The surface this minibinder covers on its target, a bacterial DUF6933 domain-containing protein, runs across helices and loops to the edge of a strand. It mixes hydrophobic side chains with acidic ones.

The target sequence is: MLQIRCTAKVQKELRIKKSELAEVKQSNTLLGDWYVNLFTVDRRKTLIFVNEKTLLSFILFGVKKGSIKKLPEVFLESLGQLLTIEGFDIGQINKVFSGYETYEFTKTVSKRVIGNMNDLVYLYKSSILYHGGFEYIDIGELILETNRTPQKNLGWSDSIDLVKELLQGNHRNLS

The starting binder is: KKIPKYVQYKILIKFYIYHMFKTGLFPNGLTYEELLEKGKEFFEKVKDDEDLTAEELQKKLIKFINQ

Predicted starting complex, target first:
Amino acid sequence: MLQIRCTAKVQKELRIKKSELAEVKQSNTLLGDWYVNLFTVDRRKTLIFVNEKTLLSFILFGVKKGSIKKLPEVFLESLGQLLTIEGFDIGQINKVFSGYETYEFTKTVSKRVIGNMNDLVYLYKSSILYHGGFEYIDIGELILETNRTPQKNLGWSDSIDLVKELLQGNHRNLS
Amino acid sequence: KKIPKYVQYKILIKFYIYHMFKTGLFPNGLTYEELLEKGKEFFEKVKDDEDLTAEELQKKLIKFINQ
Repeated sequence: MLQIRCTAKVQKELRIKKSELAEVKQSNTLLGDWYVNLFTVDRRKTLIFVNEKTLLSFILFGVKKGSIKKLPEVFLESLGQLLTIEGFDIGQINKVFSGYETYEFTKTVSKRVIGNMNDLVYLYKSSILYHGGFEYIDIGELILETNRTPQKNLGWSDSIDLVKELLQGNHRNLS
Repeated sequence: KKIPKYVQYKILIKFYIYHMFKTGLFPNGLTYEELLEKGKEFFEKVKDDEDLTAEELQKKLIKFINQ
């Protein structure tokens, strides 16, 4: 079971009714559950996804309304691409996705994860604007760099190293 | 709610295309973007087949790209 923890902005954009929000549960999957927020930078609506266990993150820009309606599919496809580029093998990727065969939407709950997500939003926005906008930055490289940079708000480990530990059977950060 | 089976196919197709590009085991003159477009064409042919294993999908993809 994948729980997608949506901010109020995402709930509004997806037109998620209160009756469609499930109760927040402790994760039973390798990577656990994900937070999603929506923000604007360089005049484009941008989605950010943040893993609750590792703070692994990525962004998607230029998402059309049709793609937003299929948020779980777009999320999984993008996560699969990130794990591929990060060098995980097919067995590791399959282990991550074996727990994500079903999904539900929830509210956000962890103030710590929300705070870290807001810091990541600021980091992505600042990097994009510093380079002059989406046209002048390699978003793929920005994502890879962000997940390899130890930050005070993320502790002294970087996010990709925590993901590697979880996929090797080590469980440093259980939510 | 259930995640459609074809989402796994999309992930696997992109995985195999990425590694084909990284290893140089693809037709000469194709860019990574052109390989991804062939992957989309292949996906349309297999998206409704719910019984493919990862190995079967890879073999069919390689055959499709080399046509």

Every structure and outcome here is computed rather than measured, so treat each effect on binding as an informed guess. The binder has 67 residues, so higher numbers belong to the target, and lower ones to the binder unless stated otherwise.

At the start, the binder's Lys1 and Ile3 form backbone hydrogen bonds with target Tyr103 and Glu101. Its first helix sets Val7, Ile11, Leu12 and Phe15 against a hydrophobic patch of Leu76, Ile90, Ile93 and Phe97, while Lys10 forms a salt bridge with Glu77. This design is the first running best, and each mutant is made from and compared with the running best.

Up, down or flat: where does predicted binding go with K1R, Y16A and Y32R? Down, steeply. Lys1 lies along Tyr103 beforehand, while Tyr16 in the first helix and Tyr32 in the second only graze the target. The mutant cannot be placed reliably, so contacts do not explain the loss.

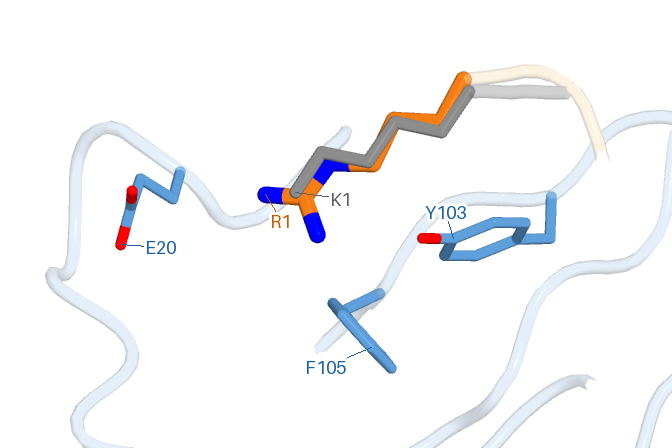
K1R is shown with target Glu20, Tyr103 and Phe105, with the old side chain gray, the new one orange and the target's residues blue. In every panel, a dashed line is a polar contact in that particular model; the text goes by what most predictions agree on, which may be fewer bonds.

Can you tell whether K1Y, I11F, L12F and H19Y damage the interface? Yes, binding is predicted to suffer. Tyr1 keeps the backbone bond. In the first helix, Phe11 adds Glu77, residue 12 trades Ile90 for Phe97, and Tyr19 hydrogen-bonds to the Ile90 backbone. But the binder shifts, parting Ile3 from Leu76 and Pro4 from Glu73, perhaps to accommodate the added bulk.

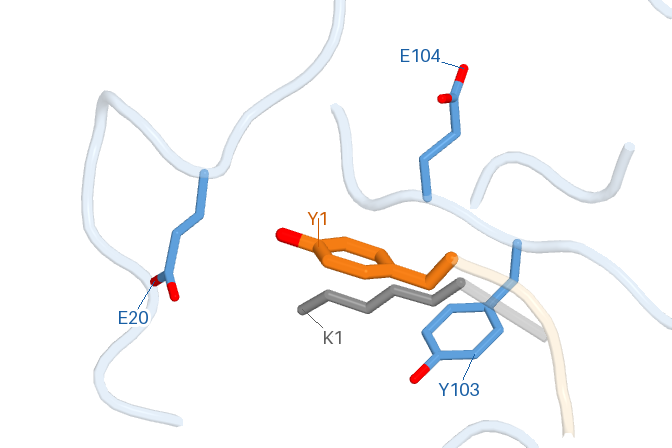
K1Y is shown with target Glu20, Tyr103 and Glu104.

Is binding impaired by K1R, I3L, F15M and Y18F? No, it is predicted to be about preserved. Arg1 gains a salt bridge with target Glu20 and Phe18 adds Gln81, while Met15 stays on Ile90 and Ile93. Leu3, however, loses Leu76 as the binder shifts. Gains and losses may cancel, and the running best stands.

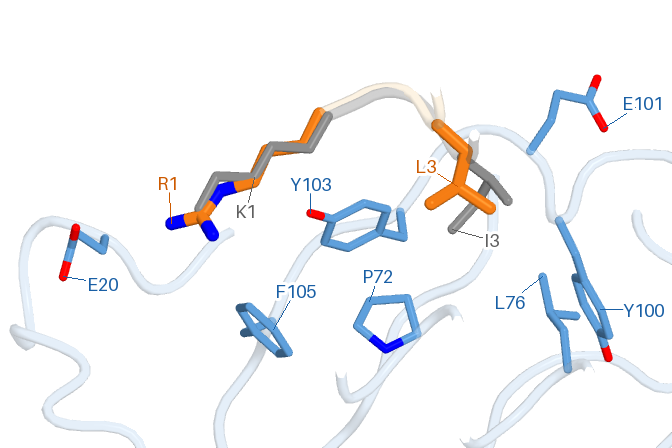
I3L and K1R are shown with target Glu20, Leu76, Glu101 and Tyr103.

What would you expect from K1A, Q8I and A54Y? Expect stronger binding, probably. Ala1 keeps the bond to Tyr103, which needs only a backbone. Two previously idle positions join in as the binder shifts: Ile8 touches Glu101, and Tyr54, in the third helix, lies against Asn94, Phe97 and Ser98 and hydrogen-bonds to Glu101. Lys5 also gains a salt bridge with Glu101. The wider footprint plausibly helps, and all three replacements enter the running best.

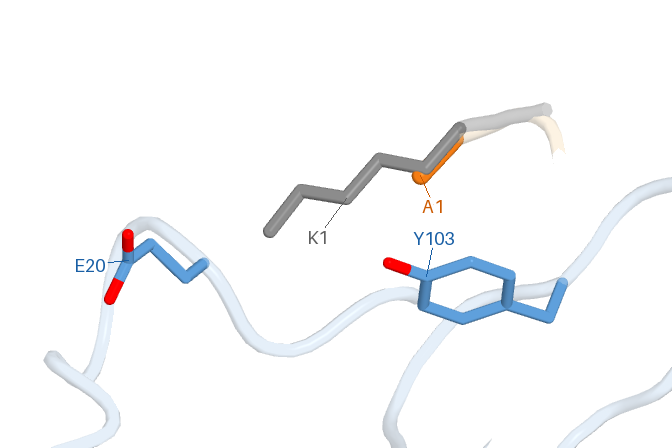
K1A is shown with target Glu20 and Tyr103.

Does predicted binding go up, down or stay flat with A1K, F21Y and Y54A? Far down. Lys1 holds the backbone bond, and residue 21 has no lasting contact either way. Ala54 retains only Asn94 of the tyrosine's partners. Losing the ring is a likely contributor, though this mutant does not isolate it.

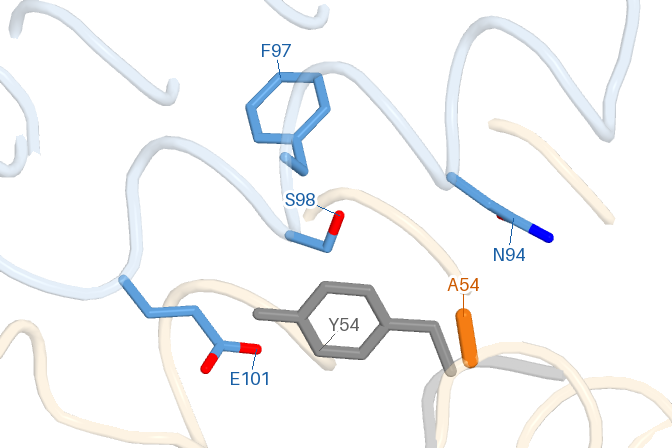
Y54A is shown with target Asn94, Phe97, Ser98 and Glu101.

Would you say K14E, F15I, Y16F and Y54L damage the interface? Yes, modelled binding suffers. Lys14's salt bridge with Glu77 gives way to two neighbouring negative charges, which presumably repel. Phe16 and Leu54 lack the hydroxyls that bond to Asn94 and Glu101, and residue 15 moves from Gly80 and Gln81 to Ile90 and Ile93.

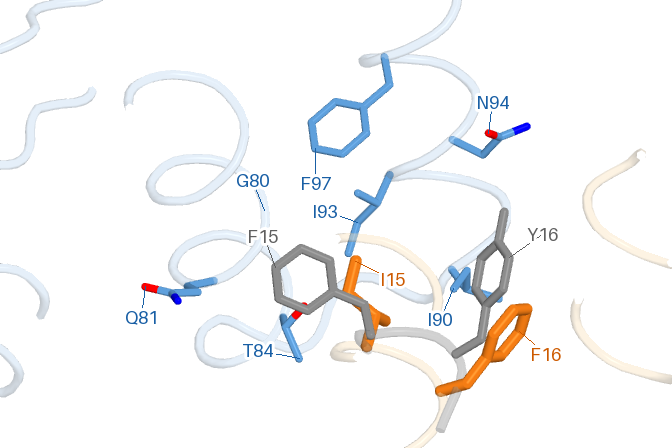
F15I and Y16F are shown with target Gly80, Gln81, Ile90, Ile93 and Asn94.

Do A1K, F15H and Y54A impair binding? Yes, it is predicted to be impaired. Lys1 still pairs with Tyr103, and His15 finds a hydrogen bond to Thr84. Yet Ala54 is off the target, and the shifted binder loses the contacts of Lys5 and Ile8 with Glu101, apparently more than it gains.

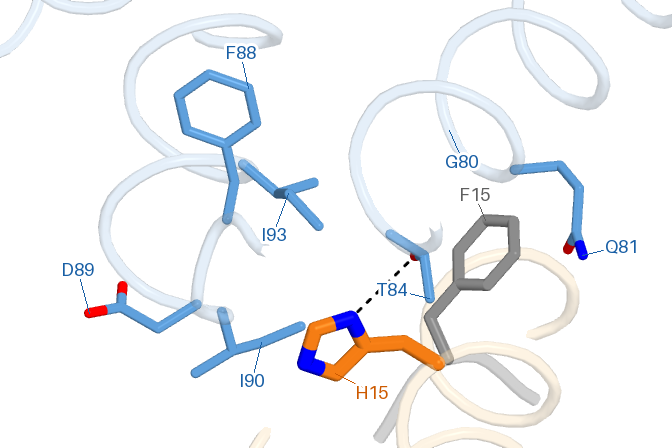
F15H is shown with target Thr84, Asp89, Ile90 and Ile93.

What should happen with K2Y, V7S, L12V and F15Y? Expect much weaker binding. Tyr2, in the opening loop, settles on Thr102, Ser7 and Val12 keep their predecessors' partners, and Tyr15 turns toward Phe97. Lys5's salt bridge disappears. The smaller side chains may cover the target less well, but the contacts hardly account for so large a drop.

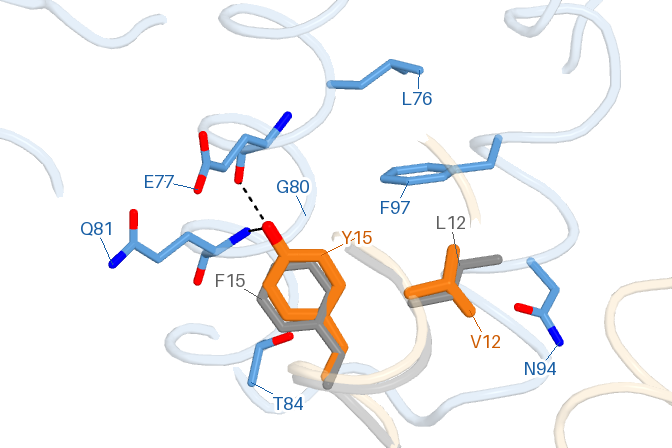
F15Y and L12V are shown with target Gly80, Gln81 and Phe97.

Up, down or flat: how do A1E, V7Q, L12S and Y16N affect computed binding? Down, by a lot. Glu1 and Gln7 keep the existing contacts, but Ser12 leaves Phe97, as does its neighbour Ile11, and Asn16 loses the hydrogen bond to Asn94. Polar side chains probably make a poor cover for this hydrophobic patch.

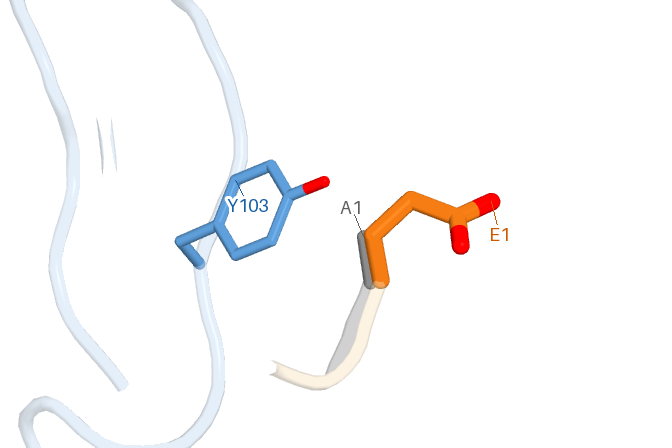
A1E is shown with target Tyr103.

Can you tell whether K2Y, K5R and V7Y harm the interface? Yes, binding is expected to suffer. Residue 2 still only brushes the strand, Arg5 preserves the salt bridge with Glu101, and Tyr7 touches Glu73 as valine does. The contacts leave this decline unexplained.

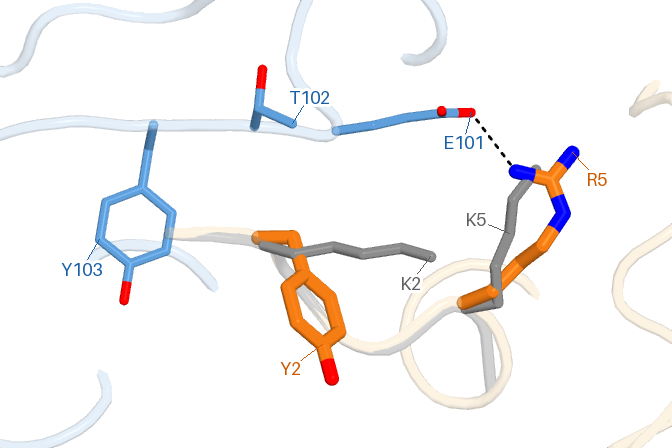
K2Y and K5R are shown with target Glu101, Thr102 and Tyr103.

Is binding impaired by K2H, I3V, K5S and Y18F? Yes, severely, in the prediction. His2 gains Thr102 and Phe18 stays on Thr84, but the shorter Val3 no longer reaches Pro72, and Ser5 cannot form the salt bridge with Glu101. Together these losses may loosen the binder's N-terminal end.

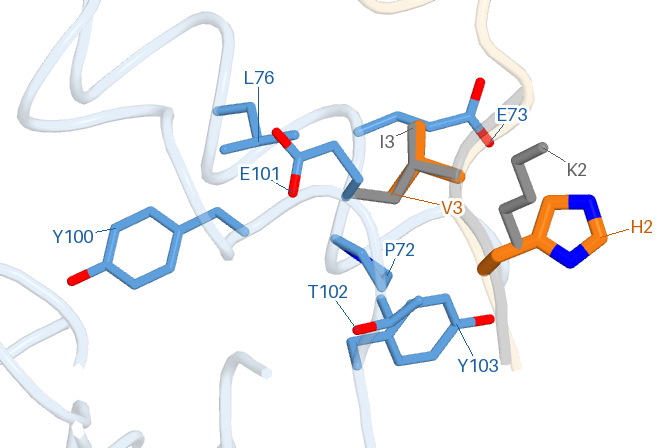
I3V and K2H are shown with target Pro72, Leu76, Thr102 and Tyr103.

What would you expect of a mutant with A1L, L12F, F15S and Q58F? Expect weaker binding. Leu1 stays on Tyr103, Phe12 moves from Phe97 to Ile90, Ile93 and Asn94, and Ser15 hydrogen-bonds to Thr84. In the third helix, residue 58 loses Ile90. The salt bridges of Lys5 and Lys14 also go, which may outweigh the new packing.

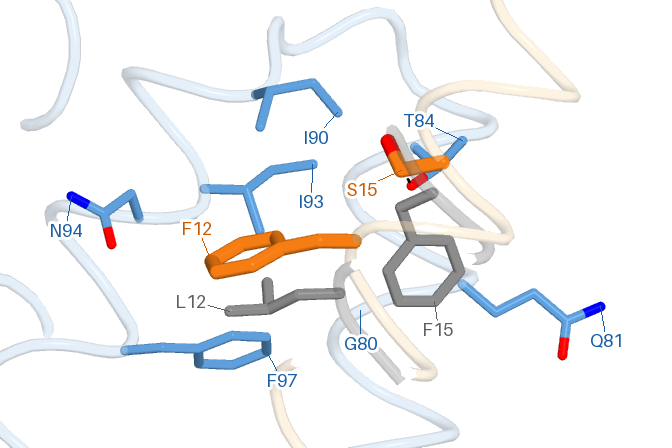
F15S and L12F are shown with target Thr84, Ile90, Asn94 and Phe97.

Is predicted binding up, down or flat after K2N, I3A, L12R and Y16H? Sharply down. No dependable arrangement of the complex emerges. In the running best, Ile3 rests on Pro72, Leu76 and Tyr103, Leu12 on Phe97, and Tyr16 on Ile90, so smaller or more polar side chains plausibly remove several supports at once.

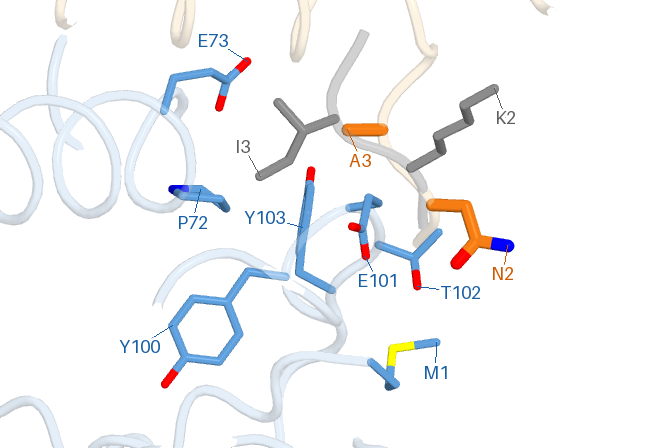
I3A and K2N are shown with target Pro72, Glu101, Thr102 and Tyr103.

Would K2N, I8N and L12V damage the interface? Yes, modelled binding suffers greatly. The binder's placement is again too uncertain to give new contacts. Lys2 has little contact to lose, so disturbing Ile8 on Glu101 and Leu12 on Phe97 is the more natural suspicion.

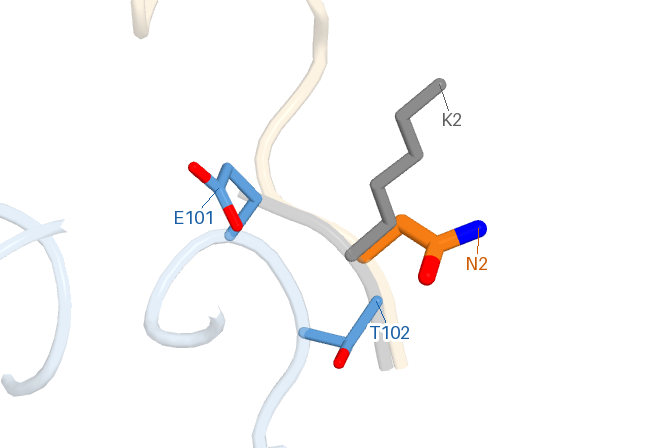
K2N is shown with target Glu101 and Thr102.

Is binding impaired by A1M, Y6R, F15A and Q58L? Not at all; it is predicted to be enhanced. Arg6 replaces a disengaged tyrosine in the first helix and forms a salt bridge with Glu73, despite the positive Lys70 nearby. Met1 keeps Tyr103, and Leu58 offers Ile90 a hydrophobic partner in place of glutamine. Ala15 gives up Gly80 and Gln81, while Val7 gains Leu76, Ile8 moves to Phe97 and Lys10 pairs with Glu77. Better matching of charge and hydrophobicity may explain the gain, and all four replacements join the running best.

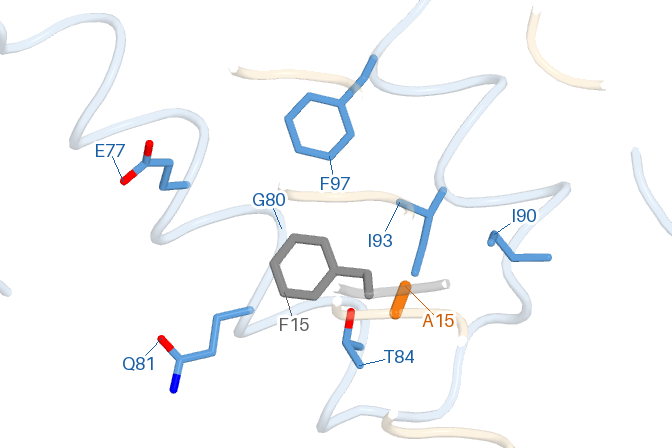
F15A is shown with target Gly80, Gln81, Thr84, Ile90 and Ile93.

What do you expect from K10L, L12S and Y54M? Weaker binding is the prediction. Leu10 cannot keep the salt bridge with Glu77, and Ser12 swaps packing against Ile90 and Asn94 for a hydrogen bond to Asn94. Tyr54, which now touches Ile90 and bonds to the Gly91 backbone, becomes a methionine that does neither. Uncovering Ile90 may be part of the cost.

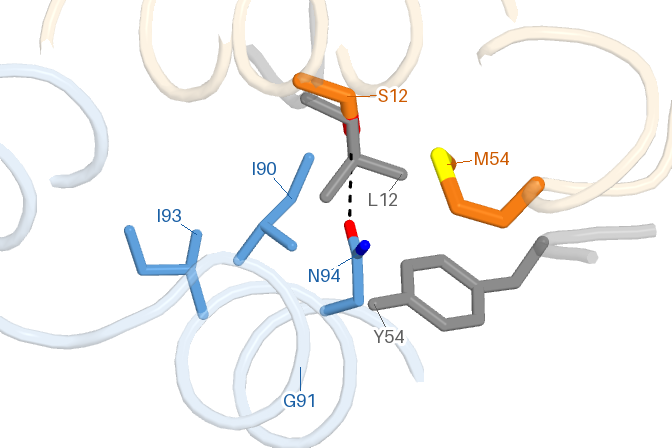
Y54M and L12S are shown with target Ile90, Gly91, Ile93 and Asn94.

Up, down or flat: what do M1V, P4E, R6T and H19K do to predicted binding? Down, heavily. With no trustworthy placement, only the old contacts offer clues. Pro4 and Arg6 both meet Glu73, so adding an acid and removing a base there could be repulsive. His19's hold on Asp89 and the Phe88 backbone is also at risk.

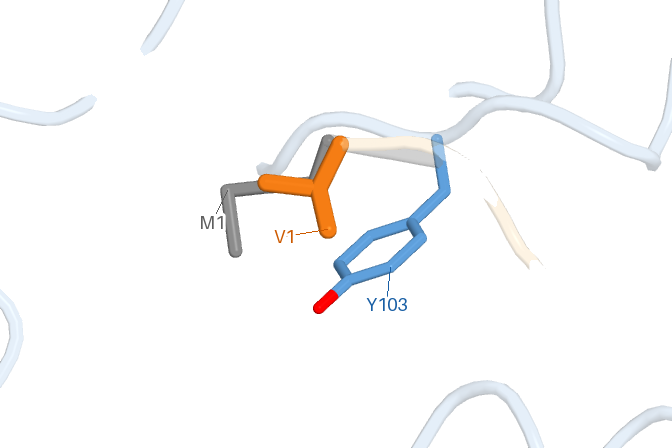
M1V is shown with target Tyr103.

Can you tell whether H19Q, L30M and K59E damage the interface? No, binding is predicted to hold about level. Gln19 loses the hydrogen bond to Phe88 and only skims Asp89 and Ile90, suggesting that this bond is dispensable. Residue 30, in a loop, and residue 59, in the third helix, stay off the target. The running best is unchanged.

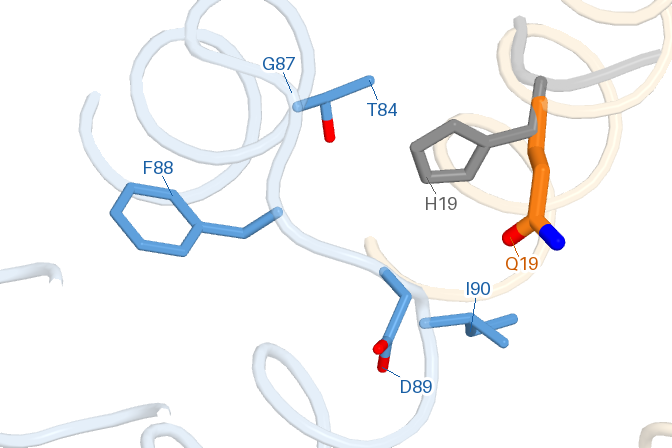
H19Q is shown with target Phe88, Asp89 and Ile90.

The best design overall differs from the start by K1M, Y6R, Q8I, F15A, A54Y and Q58L, and its interface is predicted with confidence. Its sequence is: MKIPKRVIYKILIKAYIYHMFKTGLFPNGLTYEELLEKGKEFFEKVKDDEDLTYEELLKKLIKFINQ

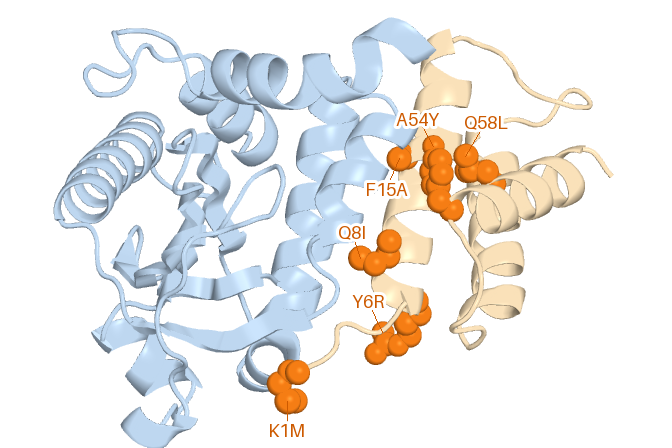
The whole final complex is shown with the target pale blue, the binder pale orange and the side chains that differ from the start as orange spheres.

Because replacements always come in groups, lessons about single positions are inferences. At the target's strand, the predictions favor backbone pairing from binder residues 1 and 3. Position 1 accepts varied side chains, while position 3 seems to need a hydrophobe as large as isoleucine or leucine.

Over Leu76, Ile90 and Phe97, they favor aliphatic side chains at binder positions 7, 8, 11, 12 and 58, with tyrosines at 16 and 54 beside Ile90. Position 15 needs no ring. Facing Glu73 and Glu77, they favor positive charges such as Arg6 and Lys10.

The predictions argue against placing acids near those glutamates, shrinking Ile3, or putting polar residues or bulky rings in the aliphatic positions. Every mutant that replaces Val7, Leu12, Tyr16 or Tyr54 is predicted to bind more weakly, so these are the residues to be most cautious about changing.